Substitutions in a nanobody directed at a cupin type-2 domain-containing protein

Target, a cupin type-2 domain-containing protein: MGIEHSHHLENPNATTPPPKLELISSVPMPPVPDNAEAMTILVTLPPGSAGNPPHRHTGPAFGYMIKGEMIFELEGEPQRVVKAGESFWEPGGDVIHYQDANNLPGAETAFVVTMFGVAGQPMLIPVSAEELEERRDRRAPRP

Starting nanobody, numbered sequentially along the chain: EVQLVESGGGLVQAGGSLRLSCVASGITIPGRFLAWYRQPPGNERDWVATIMGDRINSADSVKGRFTVSRDNAKNTLYLQMNSLEPEDTATYYCWDMNSAIWGQGTLVTVSS

In silico complex, binder last:
């Protein structure tokens, strides 16, 4: 890819190494809403935390792990562990985000999430107990 | 260390009103994603209302009857409950998504 080579050219007059560019993630995503807003939150989970209750995002959301390990689970997909330095994303809309539990019993886990949604509208909507029961068969088996 | 402490629960007759308070420590409420949940006797916790910044969203079962607000100077989140019905009987919990921390809960009993 030609862009990376142009960013890594040595400058003979420089006293420090040039900046480094690394691709971490690139995903095909659903459309961002008209009149969109991007909102970033920091989540810091205490050691052994079960995380947040099930919820959905009103638009696509993109996360990056700052430290620790998170159990990440979307409706219809098996859960997986996401570790520091890794990214995750979710399409939003109808998809339920079931789990963001801290996988470490003795240490904090922290990550940022950038959510895209309609300006002035909710970015995240918790799921009612009634809907969780109605949809329970859509959840992938857990280990 | 984040702590959330609810208060204002009690016994009220149907049609009545209550205001619940959630006092936070270890965080400042502006800029947090906060919610009220409730747990009816013998049931799971159920979402009531959410606030982040000036954005409020409520469950259909409480829309028009319950209002969320906050007082930043007192670091306190409120739930104003009007037109209470017996099915609103539950322990009400304050929740902070940024830290995944719950309060201890405050019991609301609505008599007919």
């Amino acid at each position: 890819m030609g862009i990376e080579h142009s960013h890594h050219l040595e400058n003979p007059n420089a006293t420090t190494p040039p900046p480094k560019l690394e691709l971490i993630s690139s995903v095909p995503m659903p459309p961002v809403p008209d009149n969109a807003e991007a909102m970033t939150i920091l989540v810091t989970l205490p050691p052994g935390s079960a995380g947040n209750p099930p919820h959905r995002h009103t638009g696509p959301a993109f996360g990056y792990m700052i430290k620790g390990e998170m159990i990440f689970e979307l409706e219809g997909e098996p859960q997986r562990v996401v570790k520091a330095g890794e990214s995750f994303w979710e399409p939003g809309g109808d998809v339920i985000h079931y789990q963001d539990a801290n996988n470490l019993p003795g240490a904090e886990t922290a990550f940022v999430v950038t959510m895209f949604g309609v300006a002035g509208q909710p970015m995240l909507i918790p799921v009612s107990a009634e809907e969780l029961e109605e949809r329970r068969d859509r959840r992938a088996p857990r280990p | 260390e984040v702590q959330l402490v609810e208060s204002g629960g009690g016994l009220v007759q149907a049609g009545g009103s209550l205001r619940l308070s959630c006092v936070a420590s270890g965080i400042t409420i502006p800029g947090r994603f906060l919610a009220w949940y409730r747990q009816p006797p013998g049931n799971e916790r159920d979402w009531v209302a959410t606030i982040m910044g000036d954005r409020i969203n409520s469950a259909d079962s409480v829309k028009g009857r319950f209002t969320v607000s906050r007082d930043n100077a007192k670091n306190t989140l409120y739930l104003q409950m009007n037109s209470l019905e017996p099915e609103d009987t539950a322990t009400y919990y304050c929740w902070d998504m940024n830290s995944a921390i719950w309060g201890q809960g405050t019991l609301v009993t609505v008599s007919s």

All structures and outcomes described here were computed predictions, and none was measured in the laboratory.

In step 1, Asn57Asp in CDR2 of the nanobody was predicted to be damaging. Asn57 had rested against target Pro122, whereas the aspartate only grazed target Met39 and Met123, and the nanobody sat differently on the target. The two side chains are nearly the same size, so the added charge or the lost amide hydrogen-bond donor may have been responsible. The starting sequence remained the working design.

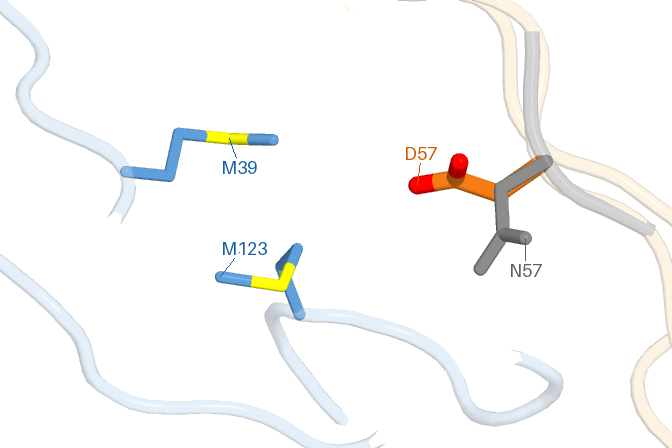
Asn57Asp near target Met39 and Met123, with the previous nanobody overlaid on the new pose, the old side chain in gray, the new one in orange and target residues in blue. Only one of the repeated predictions is pictured each time, with dashes for its possible hydrogen bonds; the description keeps to bonds found in a majority of the models.

Step 2 introduced Ser99Thr in CDR3, which was predicted to be advantageous. Serine had made glancing contact with target Thr44 and Pro46, and threonine extended this to target Leu45. These light contacts hardly explain the gain, although the branched side chain may have helped to steady the loop. Thr99 entered the working design.

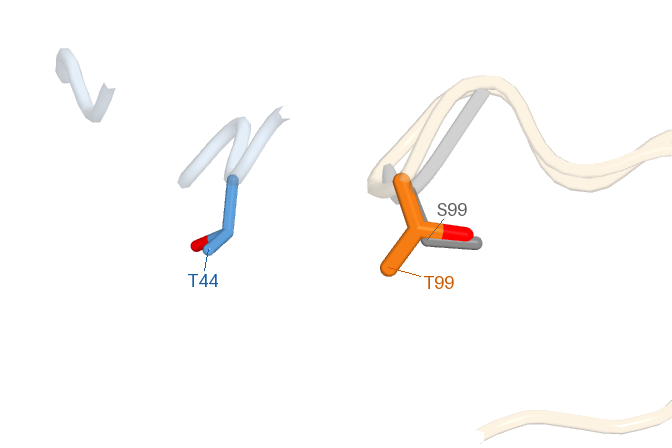
Ser99Thr beside target Thr44.

Met52Glu, the CDR2 substitution of step 3, was predicted to be advantageous and was carried forward. Methionine had lain against target Met39. Glutamate instead lay along target Pro122 and Met123 and formed hydrogen bonds to the backbone of Met123 and Leu124. Elsewhere, nanobody Arg55 gained a hydrogen bond to the backbone of target Gln121, while nanobody Trp47 lost its contact with target Ile125. A carboxylate is a good partner for exposed backbone NH groups, which probably explains why it suited this stretch of the target.

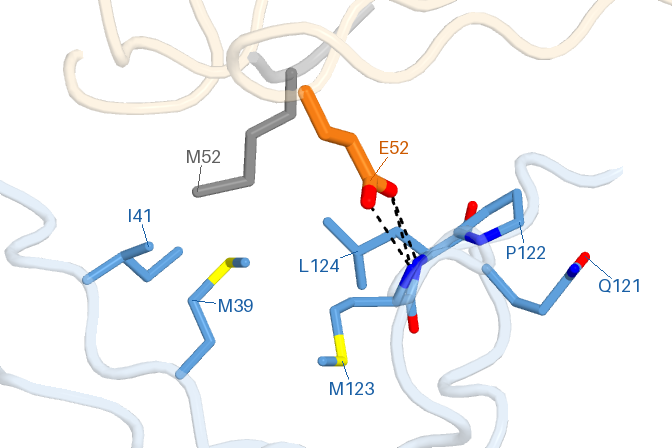
Met52Glu among target Met39, Ile41 and Gln121 to Leu124.

In step 4, the CDR3 substitution Ile101Leu was predicted to be tolerated, with no clear gain or loss. Leucine sat against target Pro46 as isoleucine had, suggesting that this nonpolar contact was indifferent to where the side chain branched. The working design kept Ile101.

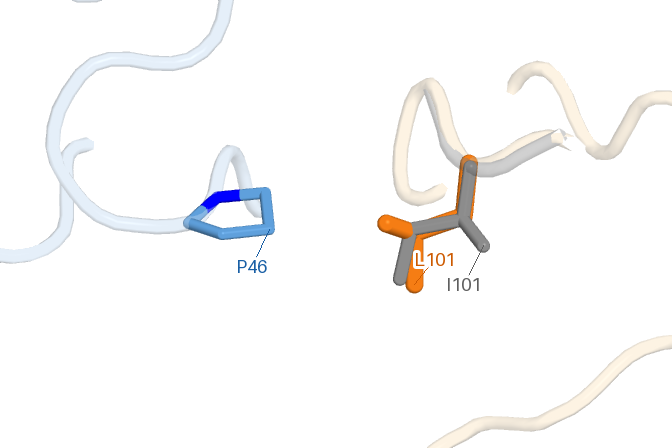
Ile101Leu next to target Pro46.

Step 5 tested Ile101Val, which was predicted to be neutral. The shorter valine only brushed target Pro46, so the closer fit of isoleucine appeared dispensable, at least while the residue stayed nonpolar. The substitution was not adopted.

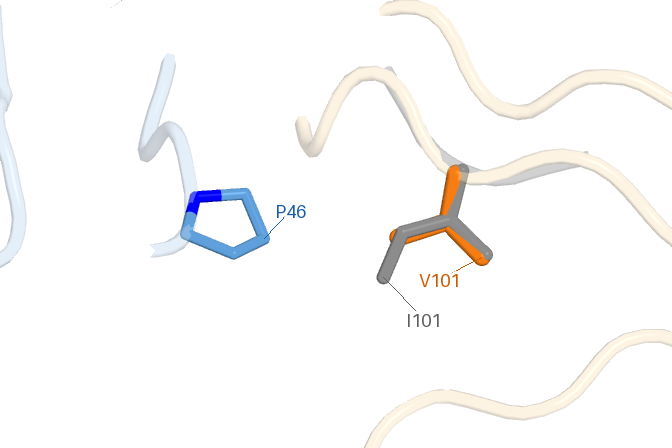
Ile101Val next to target Pro46.

Asn98Ser, made in CDR3 in step 6, was predicted to be tolerated. Serine gave up the hydrogen bond from the asparagine side chain to the backbone of target Leu42, but preserved the backbone-to-backbone hydrogen bond with target Thr44. Main-chain pairing with this target strand may therefore have mattered more than the side-chain amide. With nothing gained, Asn98 stayed.

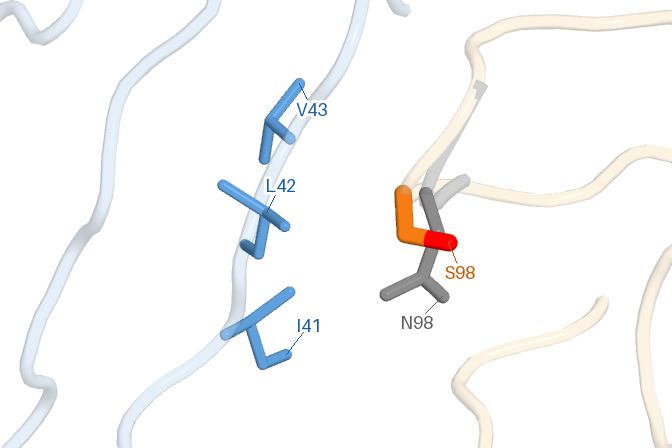
Asn98Ser alongside target Ile41, Leu42 and Val43.

In step 7, Phe33His in CDR1 was predicted to be damaging and was discarded. In the working design, Phe33 covered a hydrophobic patch formed by target Met39, Ile41, Met115, Met123 and Leu124. Histidine made only faint contact with Met39, Ile41 and Met115 of that patch. Its smaller, polar ring was probably a poor match for side chains that offer little hydrogen bonding in return for the water it must shed.

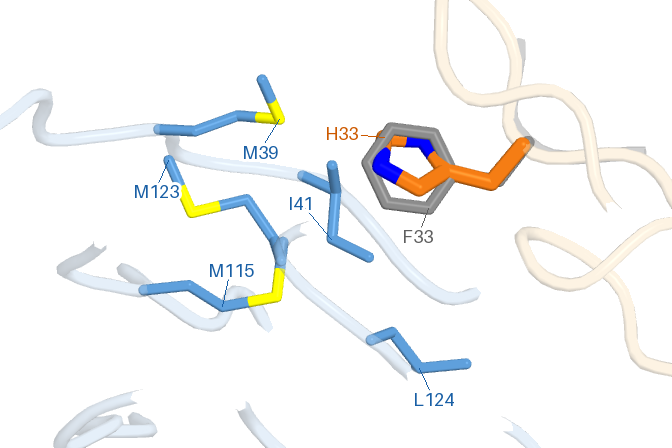
Phe33His with target Met39, Ile41, Met115, Met123 and Leu124.

Step 8 made the CDR3 substitution Ala100Thr, and its effect was predicted to be damaging. Alanine had fitted against target Gly51 and Asn52, while threonine contacted target Leu45 and Gly51 and formed a hydrogen bond to target Ser49. However, the hydrogen bonds to target Asn52 from nanobody Trp95 and the backbone of nanobody Met97 were lost, as was the contact of nanobody Ile101 with target Pro46. The larger residue seems to have won its own contacts at the expense of its neighbors. Ala100 was retained.

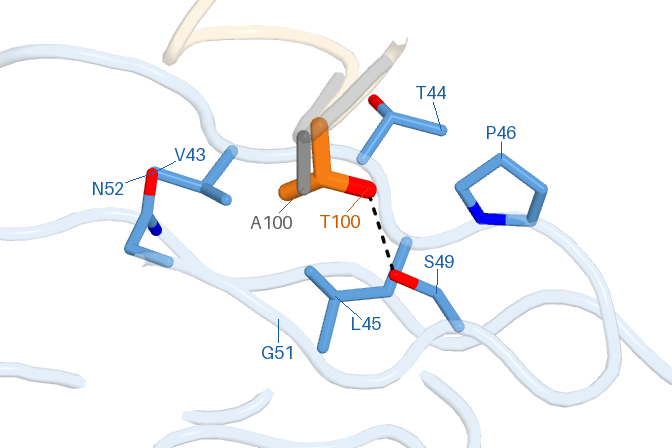
Ala100Thr with target Val43 to Pro46, Ser49, Gly51 and Asn52.

In step 9, Phe33Leu was predicted to be tolerated. Of the hydrophobic patch covered by phenylalanine, leucine kept close contact only with target Ile41, yet the design fared about as well. Taken with the histidine result, this suggested that nonpolar character mattered more here than an aromatic ring or full coverage of the patch. The working design kept Phe33.

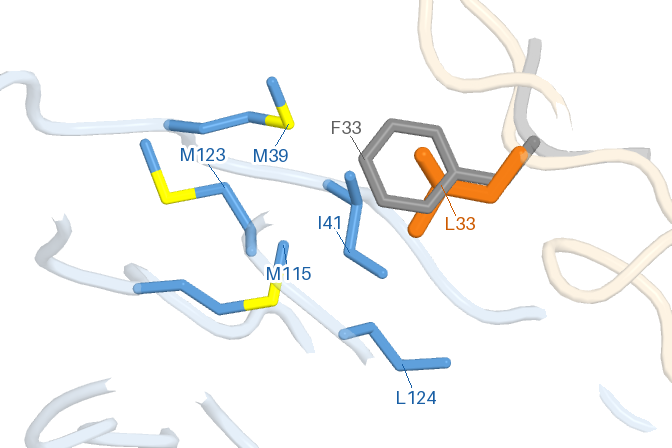
Phe33Leu with target Met39, Ile41, Met115, Met123 and Leu124.

Glu52Val, tested in step 10, was predicted to be severely damaging. Valine leaned on target Met39 and reproduced neither the contacts of glutamate with target Pro122 and Met123 nor its hydrogen bonds to the target backbone. Nanobody framework residue Asp46 also lost its packing against target Ala129. A valine side chain cannot accept hydrogen bonds, which probably accounted for much of the decline. Glu52 was kept.

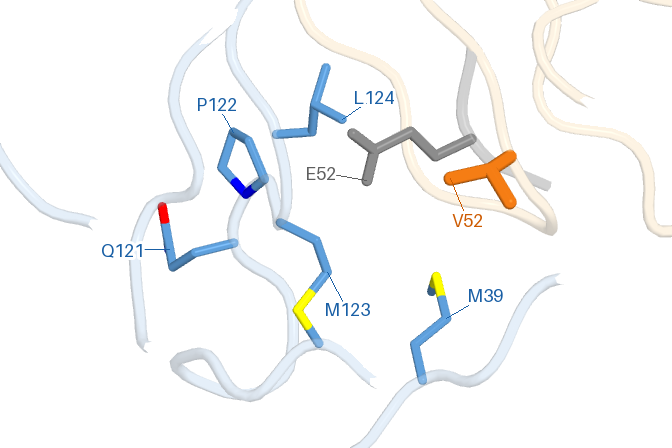
Glu52Val with target Met39 and Gln121 to Leu124.

Step 11 examined Arg55Lys in CDR2, a substitution predicted to be neutral. Lysine preserved the salt bridge to target Glu37, the contact with target Gly120 and the hydrogen bond to the backbone of target Gln121, and it also lay against Gln121. Either long, positively charged side chain appeared able to fill this role, and Arg55 remained in place.

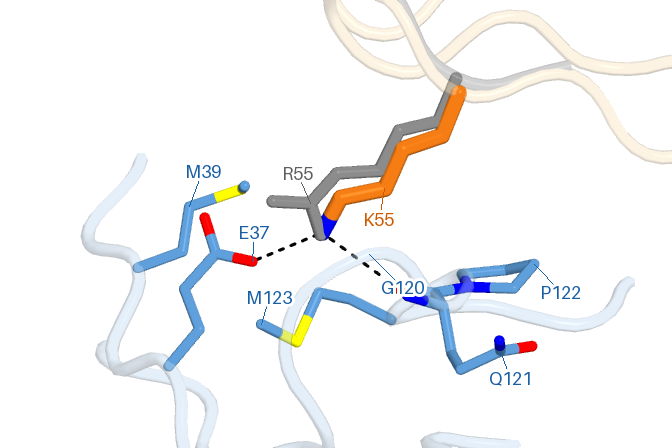
Arg55Lys with target Glu37, Met39 and Gly120 to Met123.

In step 12, Ile101Asp was predicted to be damaging. Unlike isoleucine, which met target Pro46, aspartate found no lasting partner on the target, and a new contact between nanobody Trp95 and target Gly51 did not compensate. Because valine had been tolerated with little contact, the likelier cause was the charge placed near the nonpolar proline ring. The working design was unchanged.

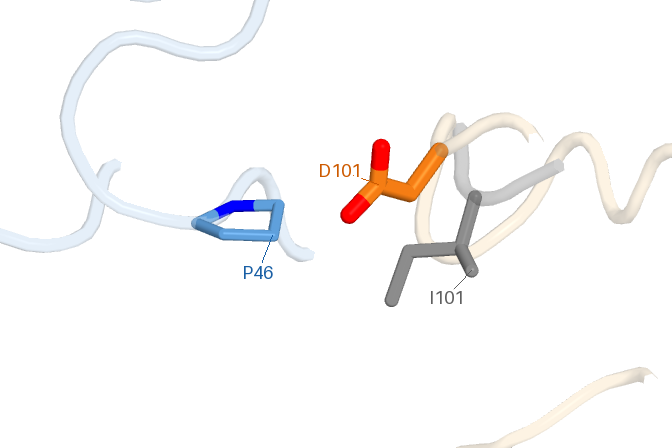
Ile101Asp with target Pro46.

Thr99Trp followed in step 13 and was predicted to be damaging. Tryptophan pressed against target Thr44 and Pro46, which threonine had only skimmed. At the same time, the backbone of nanobody Met97 lost its hydrogen bond to target Asn52, and nanobody Ala100 and Ile101 lost their contacts with target Gly51 and Pro46, respectively. As with Ala100Thr, extra bulk appeared to disturb the seating of the surrounding loop. Thr99 was retained.

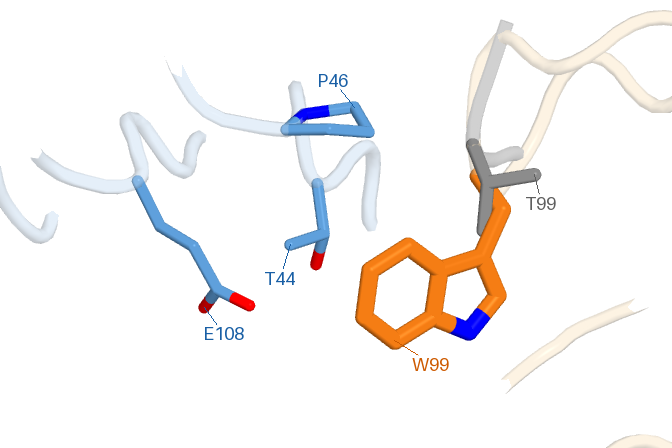
Thr99Trp with target Thr44, Pro46 and Glu108.

In step 14, Glu52Ile was predicted to be severely damaging and was not kept. Isoleucine made only marginal contact with target Met39, and the interactions of glutamate with target Pro122 to Leu124 disappeared. Methionine, valine and isoleucine had thus all fared worse than glutamate despite their different shapes, which pointed to hydrogen bonding with the target backbone as the valuable feature.

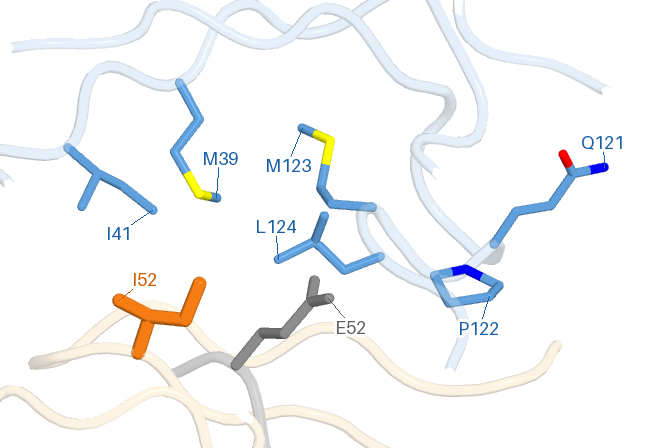
Glu52Ile with target Met39, Ile41 and Gln121 to Leu124.

Step 15 introduced Trp95His in CDR3, which was predicted to be advantageous and joined the working design. Histidine kept the hydrogen bond to target Asn52 and the contact with target Pro53, but no longer pressed against Asn52 as tryptophan had. No new contact explained the gain, though a smaller, more polar ring may have been easier to accommodate beside the asparagine.

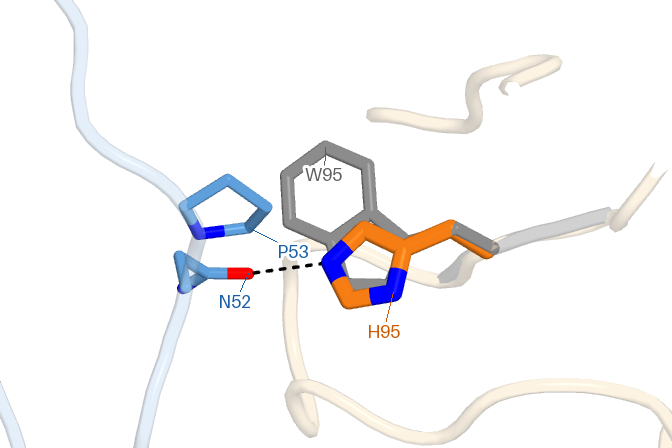
Trp95His beside target Asn52 and Pro53.

The best design overall carried Met52Glu + Trp95His + Ser99Thr. It was predicted to be far better than the starting nanobody, and its interface was modelled with confidence.

Final nanobody: EVQLVESGGGLVQAGGSLRLSCVASGITIPGRFLAWYRQPPGNERDWVATIEGDRINSADSVKGRFTVSRDNAKNTLYLQMNSLEPEDTATYYCHDMNTAIWGQGTLVTVSS

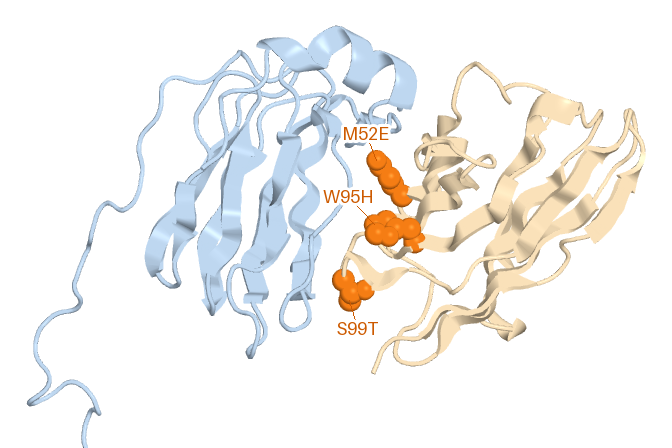
The whole final complex, with the target in pale blue, the nanobody in pale orange and the side chains from Met52Glu + Trp95His + Ser99Thr as orange spheres.

Against this target, the predictions favored a binder that hydrogen-bonds to exposed backbone beside a hydrophobic patch. The strongest preference was for glutamate at nanobody position 52, engaging the backbone of target Met123 and Leu124. Nearby, they favored arginine or lysine at position 55 to pair with target Glu37, asparagine over aspartate at position 57 against target Pro122, and a nonpolar phenylalanine or leucine at position 33 facing the patch around target Ile41.

In CDR3, the predictions favored compact side chains that left the backbones of nanobody Met97 and Asn98 bonded to target Asn52 and Thr44, respectively. This meant histidine at position 95, asparagine or serine at 98, threonine at 99, alanine at 100 and an aliphatic residue at 101. The nanobody framework also took part, with Tyr37 and Trp102 against target Pro53, Trp47 against target Pro126 and Asp46 bonded to target Ala129, but these positions were never varied. The changes to avoid, according to the predictions, were hydrophobic residues at nanobody position 52, a polar ring at 33, aspartate at 57 or 101, and added bulk at 99 or 100 that cost the rest of the loop its contacts.